Designing a nanobody against a bacterial cysteine-rich CPXCG protein

A glutamate in a run of acidic loop residues marked one end of the site that a nanobody was modelled to cover on a cysteine-rich CPXCG protein from bacteria. The rest of the site spread over several strands and a short cysteine-bearing loop. Every structure here, and every gain, loss or lack of change, was estimated by computation rather than measured.

Target sequence: MSDETFDDQDEWRPEDDEAPIVASPGELTPLPYSCAACGEINETQLDLSGGYTQEYVEDCTVCCRPNILTIAVDEESLEVSISNELEYDC

Starting nanobody: QVQLVESGGGLVQAEGSLRLSCLVSGDAYNVNDMGWYRQAPGKQREFVARIDNPGRENYADSVRGRFTISKDNSKKTLYLQMGSLQPEDTAVYYCRLLSLREYWGQGTQVTVSS

The two are predicted to dock like this:
Amino acid sequence: MSDETFDDQDEWRPEDDEAPIVASPGELTPLPYSCAACGEINETQLDLSGGYTQEYVEDCTVCCRPNILTIAVDEESLEVSISNELEYDC
Amino acid sequence: QVQLVESGGGLVQAEGSLRLSCLVSGDAYNVNDMGWYRQAPGKQREFVARIDNPGRENYADSVRGRFTISKDNSKKTLYLQMGSLQPEDTAVYYCRLLSLREYWGQGTQVTVSS
């Protein structure tokens, strides 16, 4: 019967901090965003072949309202940022 | 680890105002947006407002013109200024931060009496 011993530091504190999203050439990078109209989480797939600055529209999978996605990728680090806003009603 | 703590809820009369605060602790990367959601008893949680990294604001139609979302990055705090409150605004209000993953607060009760 194994003895359950406590670990006073590492098991209670999250050592798992977030890390930046980094794009990879030749691979799609999933990026979450929330619909600006209904707040539901959506996902887009970043393709670096489209450039380091991309803007395109996706309809929310829940409310179907169109979101304009703006994606920026740092040319040196390949860190990704995404933002979105409504284009107009669905 | 990122944690969100809401405050500022309470009981207010119709047509009154209230300001909610959400304190963010910990470090998050690639923050897409922060927002407020609410859930009334027996209903699904619904979107109220969001603010993205550049500072663009979006509101549910039911609150547009009455509520204002804002943030103070130096205090790591998100705000919701609620005006012209009505009994239909009664709910638990939740703060959310979206990065690689969602983070939610525990909620703060807002009750609007007629």

That glutamate, target Glu18, initially met binder Tyr29 of CDR1 and Ser99 and Tyr103 of CDR3. CDR2 lay against target Ser83 to Glu85, and binder framework residues Tyr37 and Phe47 covered the loop around target Gly39. Each design was made from the current lead, the best sequence up to that point, and compared with it.

The mutation E102G in CDR3 was predicted to impair binding severely. Binder Glu102 had rested against target Ile41, and with glycine the nanobody could not be placed reliably. Glycine frees the backbone and may have loosened CDR3, although no dependable structure showed this.

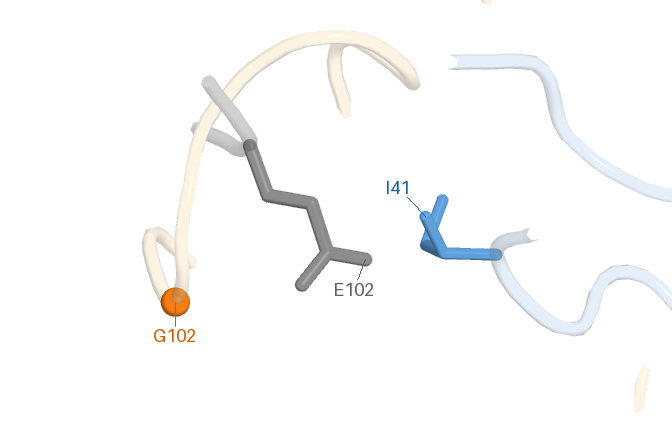
E102G beside target Ile41, with the variant laid onto the earlier pose, in the close-up colours of gray for the old side chain, orange for the new and blue for the target. These views use one predicted model apiece and draw its polar contacts as dashes; the text counts only contacts that most of the models share.

Combining L98S and L100F in CDR3 gave a poorer predicted binder. Binder Leu98 had covered target Tyr33, Ser34 and Ile41, while Leu100 touched target Ile21. The variant's placement was uncertain. A small polar serine could have given up hydrophobic contact, or phenylalanine could have been too bulky, but their effects could not be separated.

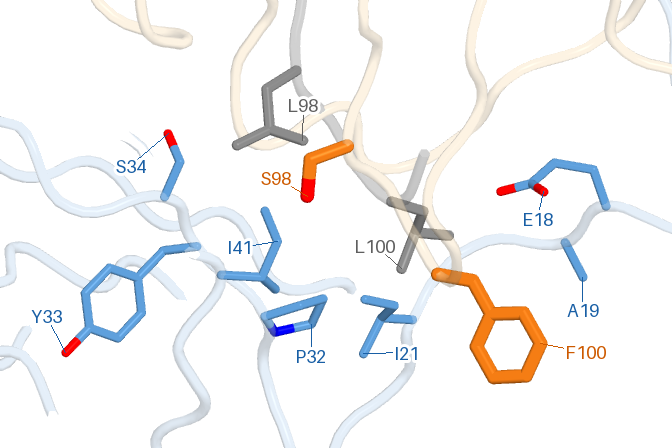
L98S and L100F near target Ile21, Tyr33, Ser34 and Ile41.

In CDR2, R56L left predicted binding about the same. Binder Arg56 had made a hydrogen bond to target Ser83 and a salt bridge with target Glu85. Leucine kept only the packing against Glu85, and binder Leu98 gained contact with target Pro32. The polar links therefore seemed dispensable, and the starting sequence remained the current lead.

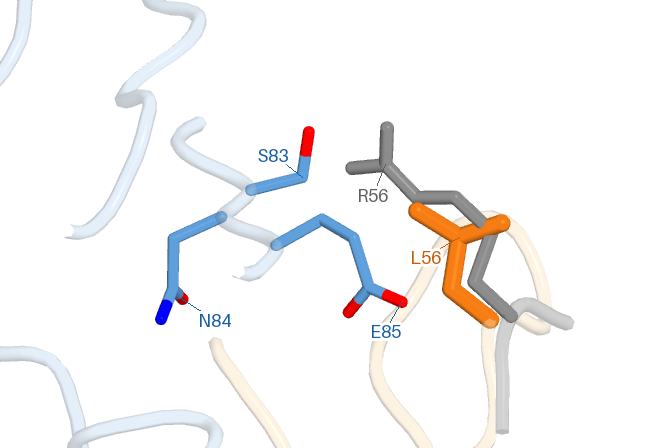
R56L alongside target Ser83, Asn84 and Glu85.

D52N, also in CDR2, was predicted to improve binding, and this design became the current lead. Binder Asp52 had only grazed target Ser83 and Asn84, whereas asparagine formed a hydrogen bond to the Asn84 backbone. Binder Leu98 and Leu100 picked up contacts with target Pro32 and Glu18, while binder Arg50 and Arg56 lost hydrogen bonds to target Ser34 and Ser83. Asparagine keeps the shape of aspartate but adds a hydrogen bond donor and removes a negative charge, either of which might suit this acidic target.

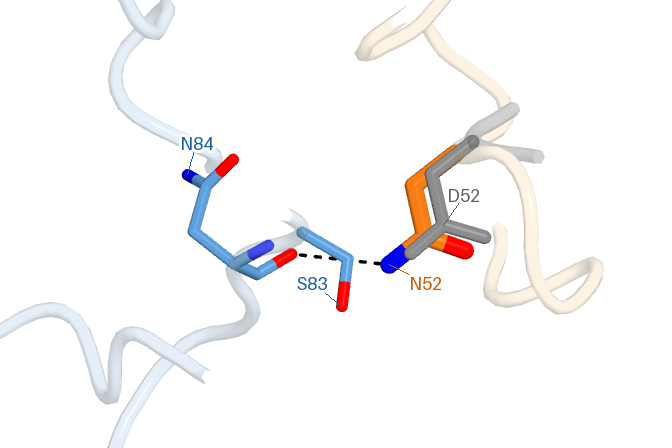
D52N next to target Ser83 and Asn84.

The design carrying R50I was a far poorer predicted binder. From CDR2, Arg50 had packed against target Ala36 and Asn84 and hydrogen bonded to both the backbone and side chain of Asn84. Isoleucine scarcely reached the target, and binder Leu98 and Leu100 lost contacts too. A short nonpolar side chain apparently could not replace the reach and polar tip of arginine.

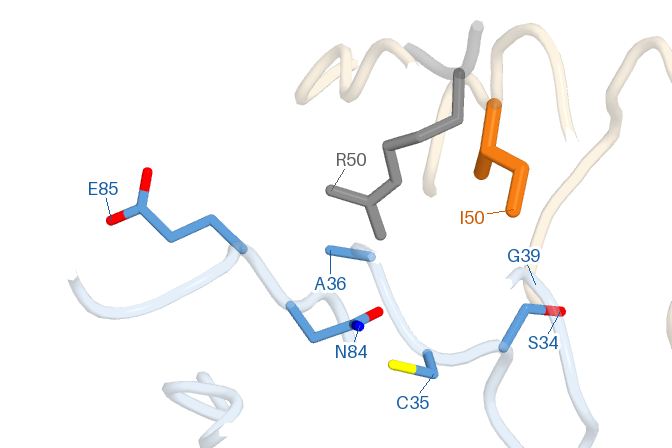
R50I among target Ser34, Ala36, Gly39 and Asn84.

Together, N52Q and S99K made little difference to predicted binding. Binder Gln52 kept the bond to the target Asn84 backbone, added one to its side chain and touched target Ser83. In CDR3, Lys99 bonded to the backbone of target Ala19, replacing the serine's bond to target Glu18. The nanobody shifted, and its Tyr29 lost its packing on target Glu18 to Pro20. Gains and losses may have cancelled, and neither mutation was kept.

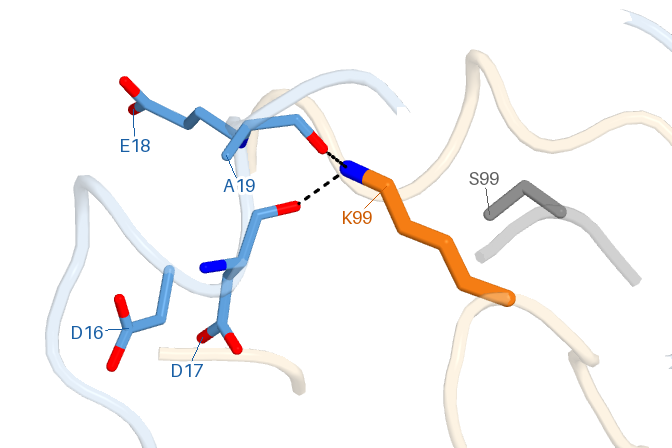
S99K by target Asp16, Asp17, Glu18 and Ala19.

E102T was neutral for predicted binding and was not carried forward. Threonine all but lost the glutamate's contact with target Ile41, while binder Arg96 gained a bond to the backbone of target Gly39. Neither the charge nor close packing at binder position 102 seemed essential, which supported a backbone explanation for the glycine result.

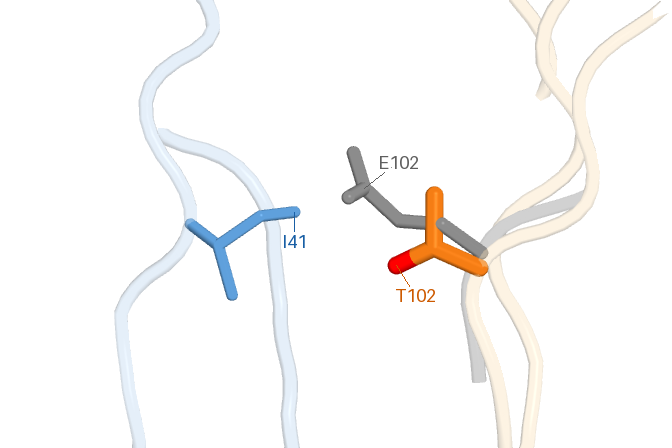
E102T opposite target Ile41.

Predicted binding hardly changed with Y29P in CDR1. Proline lay against target Glu18, Ala19 and Pro20, as tyrosine had, suggesting that this loop did not need an aromatic partner. The current lead kept its tyrosine.

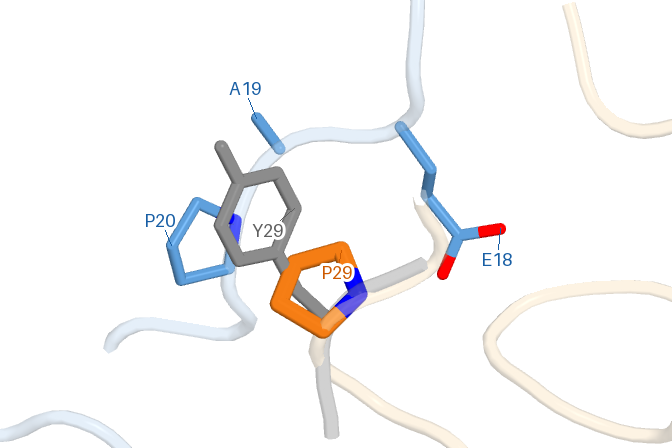
Y29P against target Glu18, Ala19 and Pro20.

The S99T design was predicted to bind about as well as the current lead, which it did not replace. Threonine gave up the serine's hydrogen bond to target Glu18, and binder Tyr103 lost its own bond to that residue. A new salt bridge between binder Arg101 and target Asp17 may have compensated.

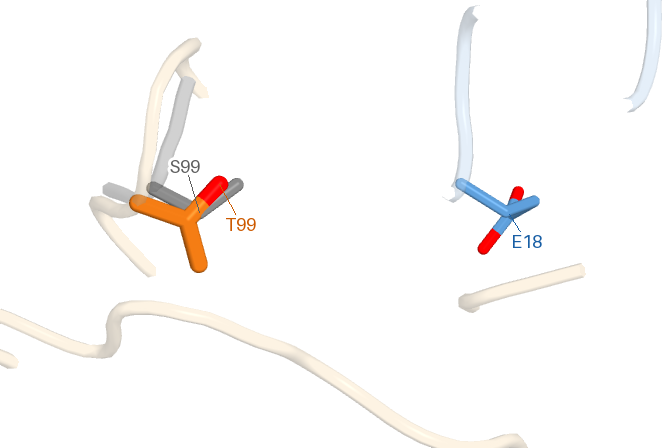
S99T near target Glu18.

Y29R had no appreciable effect on predicted binding and was set aside. Binder Arg29 kept the packing on target Pro20, made a backbone hydrogen bond to target Glu18 and formed a salt bridge with target Glu79, but covered less of the loop than tyrosine. Surface salt bridges often yield little, because water already solvates both partners well.

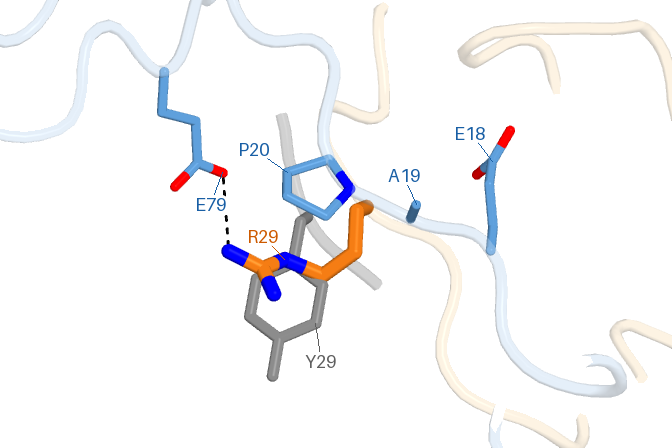
Y29R with target Glu18 to Pro20 and Glu79.

With P54R in CDR2, the nanobody became a better predicted binder, and the mutation joined D52N in the current lead. Arginine lay against target Ser83 as proline had, but neighbouring binder Asn53 gained a hydrogen bond to the backbone of target Ile82. Removing the rigid proline may have let CDR2 settle against the strand, and the positive charge may also have helped.

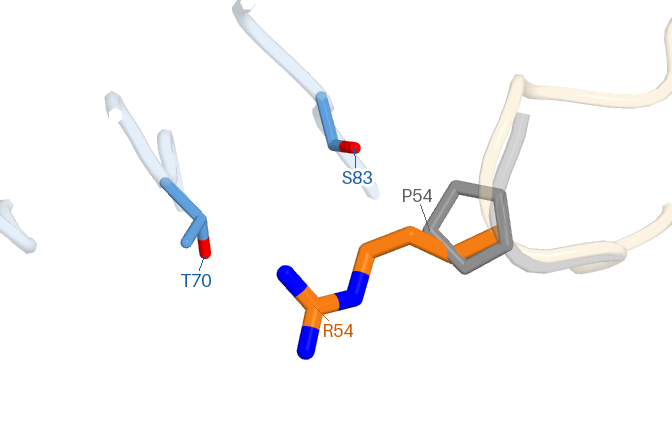
P54R beside target Thr70 and Ser83.

S99E was predicted to impair binding. The hydrogen bond from binder Ser99 to target Glu18 disappeared, and glutamate only brushed target Glu18 and Pro32. Threonine had lost the same bond without penalty, so repulsion from the acidic loop was the likelier cause.

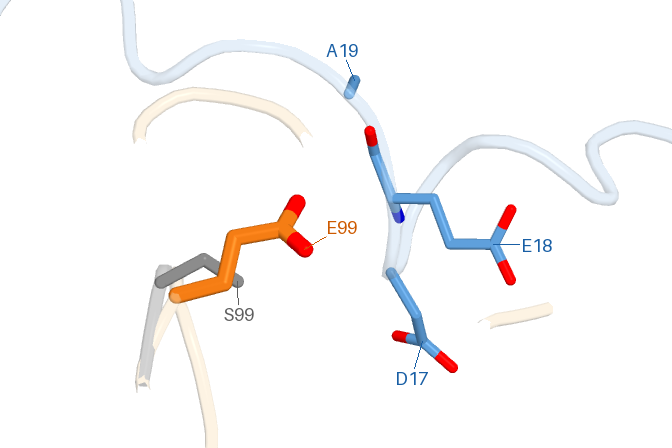
S99E facing target Asp17, Glu18 and Ala19.

In CDR1, N32V neither improved nor impaired predicted binding, leaving the current lead unchanged. Binder Asn32 had touched target Tyr33 and Ile82 and bonded to the Ile82 backbone. Valine retained only the Tyr33 contact, so a polar side chain appeared unnecessary beside these largely hydrophobic residues.

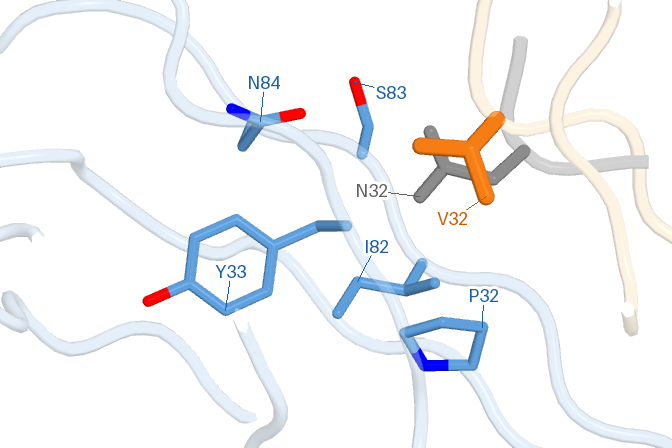
N32V near target Pro32, Tyr33 and Ile82.

The pair R50Q and R96Q produced a poorer predicted binder. Binder Gln50 still touched target Ala36 and bonded to the backbone of target Ser34, but no longer held target Asn84. In CDR3, Gln96 lost the arginine's bond to target Ser34, and binder Asp33 lost its bond there too. Shorter, uncharged side chains seemed to thin this polar network, though neither mutation could be blamed alone.

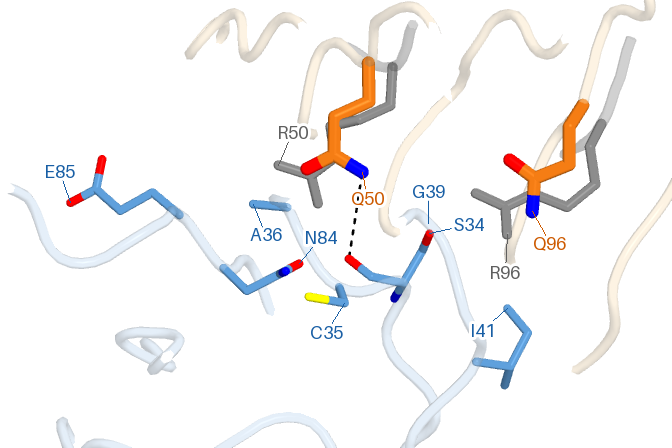
R50Q and R96Q around target Ser34, Ala36, Ile41 and Asn84.

Y103I, at the end of CDR3, was predicted to impair binding greatly. Tyrosine had both packed against target Glu18 and hydrogen bonded to it, and isoleucine kept only the packing. That bond had vanished harmlessly in the S99T design, so the contacts did not fully explain so large a loss. The aromatic ring may also have supported the shape of CDR3.

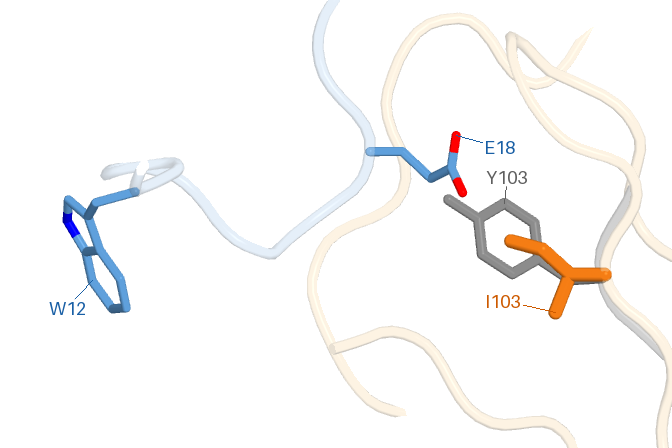
Y103I with target Trp12 and Glu18.

The Y29K design matched the current lead in predicted binding, roughly, and was not adopted. Lysine lay along target Ala19 and Pro20 but lost the tyrosine's packing on target Glu18. Like proline and arginine, it suggested a permissive position.

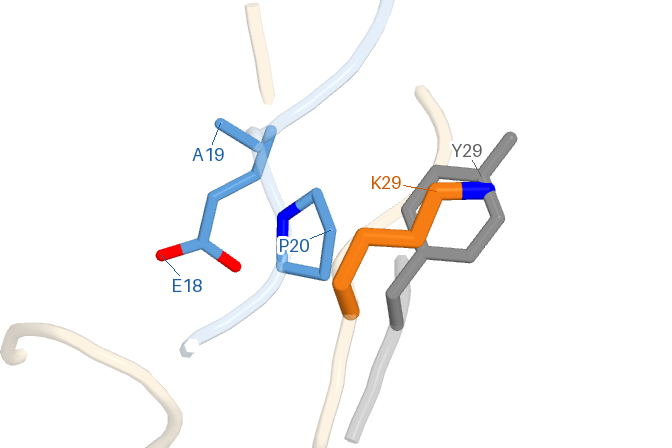
Y29K along target Glu18, Ala19 and Pro20.

One residue further along CDR1, N30Y made a poorer predicted binder. Binder Asn30 had bonded to the backbones of target Ile21 and Val80 while touching Pro20 and Ile21. Tyrosine kept the Pro20 contact but otherwise engaged target Glu79, through packing and a hydrogen bond. A compact amide probably fitted between the target's loop and strand better than a large ring.

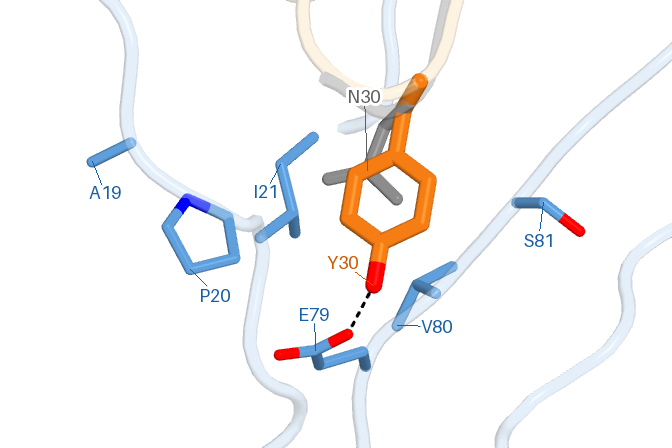
N30Y among target Pro20, Ile21, Glu79 and Val80.

N32V combined with L100I was predicted to improve binding, and both entered the current lead. Binder Val32 packed against target Tyr33 and Ile82 without the asparagine's backbone bond. Binder Ile100 touched target Glu18, Ala19 and Ile21, where leucine had reached only Ile21. Elsewhere, binder Tyr29 gained a backbone bond to target Glu18, and binder Asn30 lost its bond to target Val80. Since N32V alone had been neutral, the gain probably came from the broader packing of Ile100, by itself or in concert with valine.

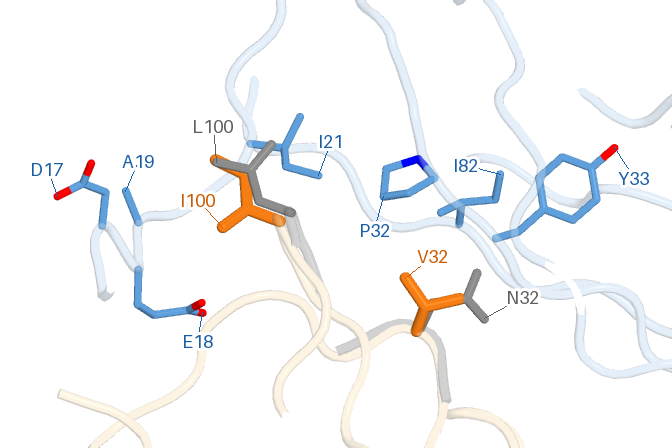
N32V and L100I with target Glu18, Ala19, Ile21, Tyr33 and Ile82.

The reversion N52D was predicted to impair binding, so asparagine stayed. Binder Asp52 still bonded to the backbone of target Asn84, although binder Arg50 lost its packing on that residue. The advantage of asparagine thus seemed to lie less in the hydrogen bond than in avoiding a negative charge near target Glu85, or in helping to position binder Arg50.

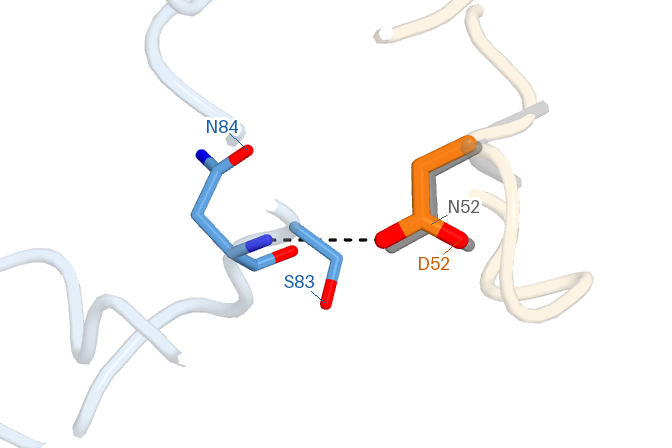
N52D beside target Ser83 and Asn84.

The best design overall carried N32V, D52N, P54R and L100I. It was a far better predicted binder than the starting nanobody, and its interface was modelled with confidence.

Final nanobody: QVQLVESGGGLVQAEGSLRLSCLVSGDAYNVVDMGWYRQAPGKQREFVARINNRGRENYADSVRGRFTISKDNSKKTLYLQMGSLQPEDTAVYYCRLLSIREYWGQGTQVTVSS

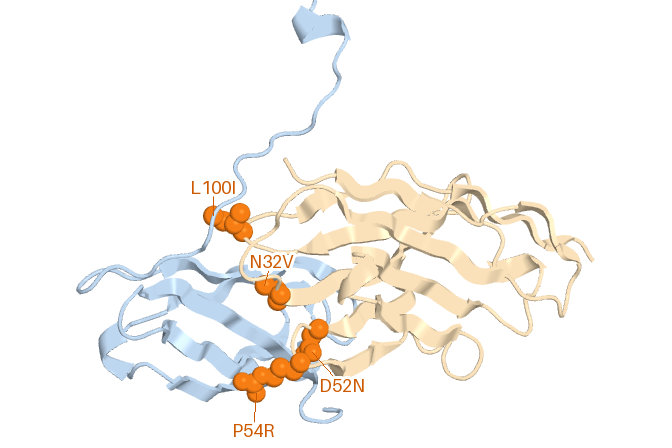
The whole final complex, with the target pale blue, the binder pale orange and the side chains that differ from the start as orange spheres.

Against the target strand from Ile82 to Glu85, the predictions favored a polar CDR2 with a long arginine at position 50, a neutral amide at 52 and arginine in place of proline at 54. At the target's acidic loop they favored binder Tyr103 against Glu18, a compact Asn30 on the Ile21 backbone, and a branched hydrophobic Ile100, accompanied by Val32 against target Tyr33 and Ile82. In the middle, the best design retained Asp33 and Arg96 at target Ser34 and Leu98 over target Tyr33 and Ile41, though none was tested alone.

Binder positions 29 and 56 tolerated the changes tried, and extra positive charge was not a general benefit. The predictions argued against acidic residues at binder positions 52 and 99, glycine at 102, a bulky ring at 30, and a short aliphatic replacement for Arg50 or Tyr103.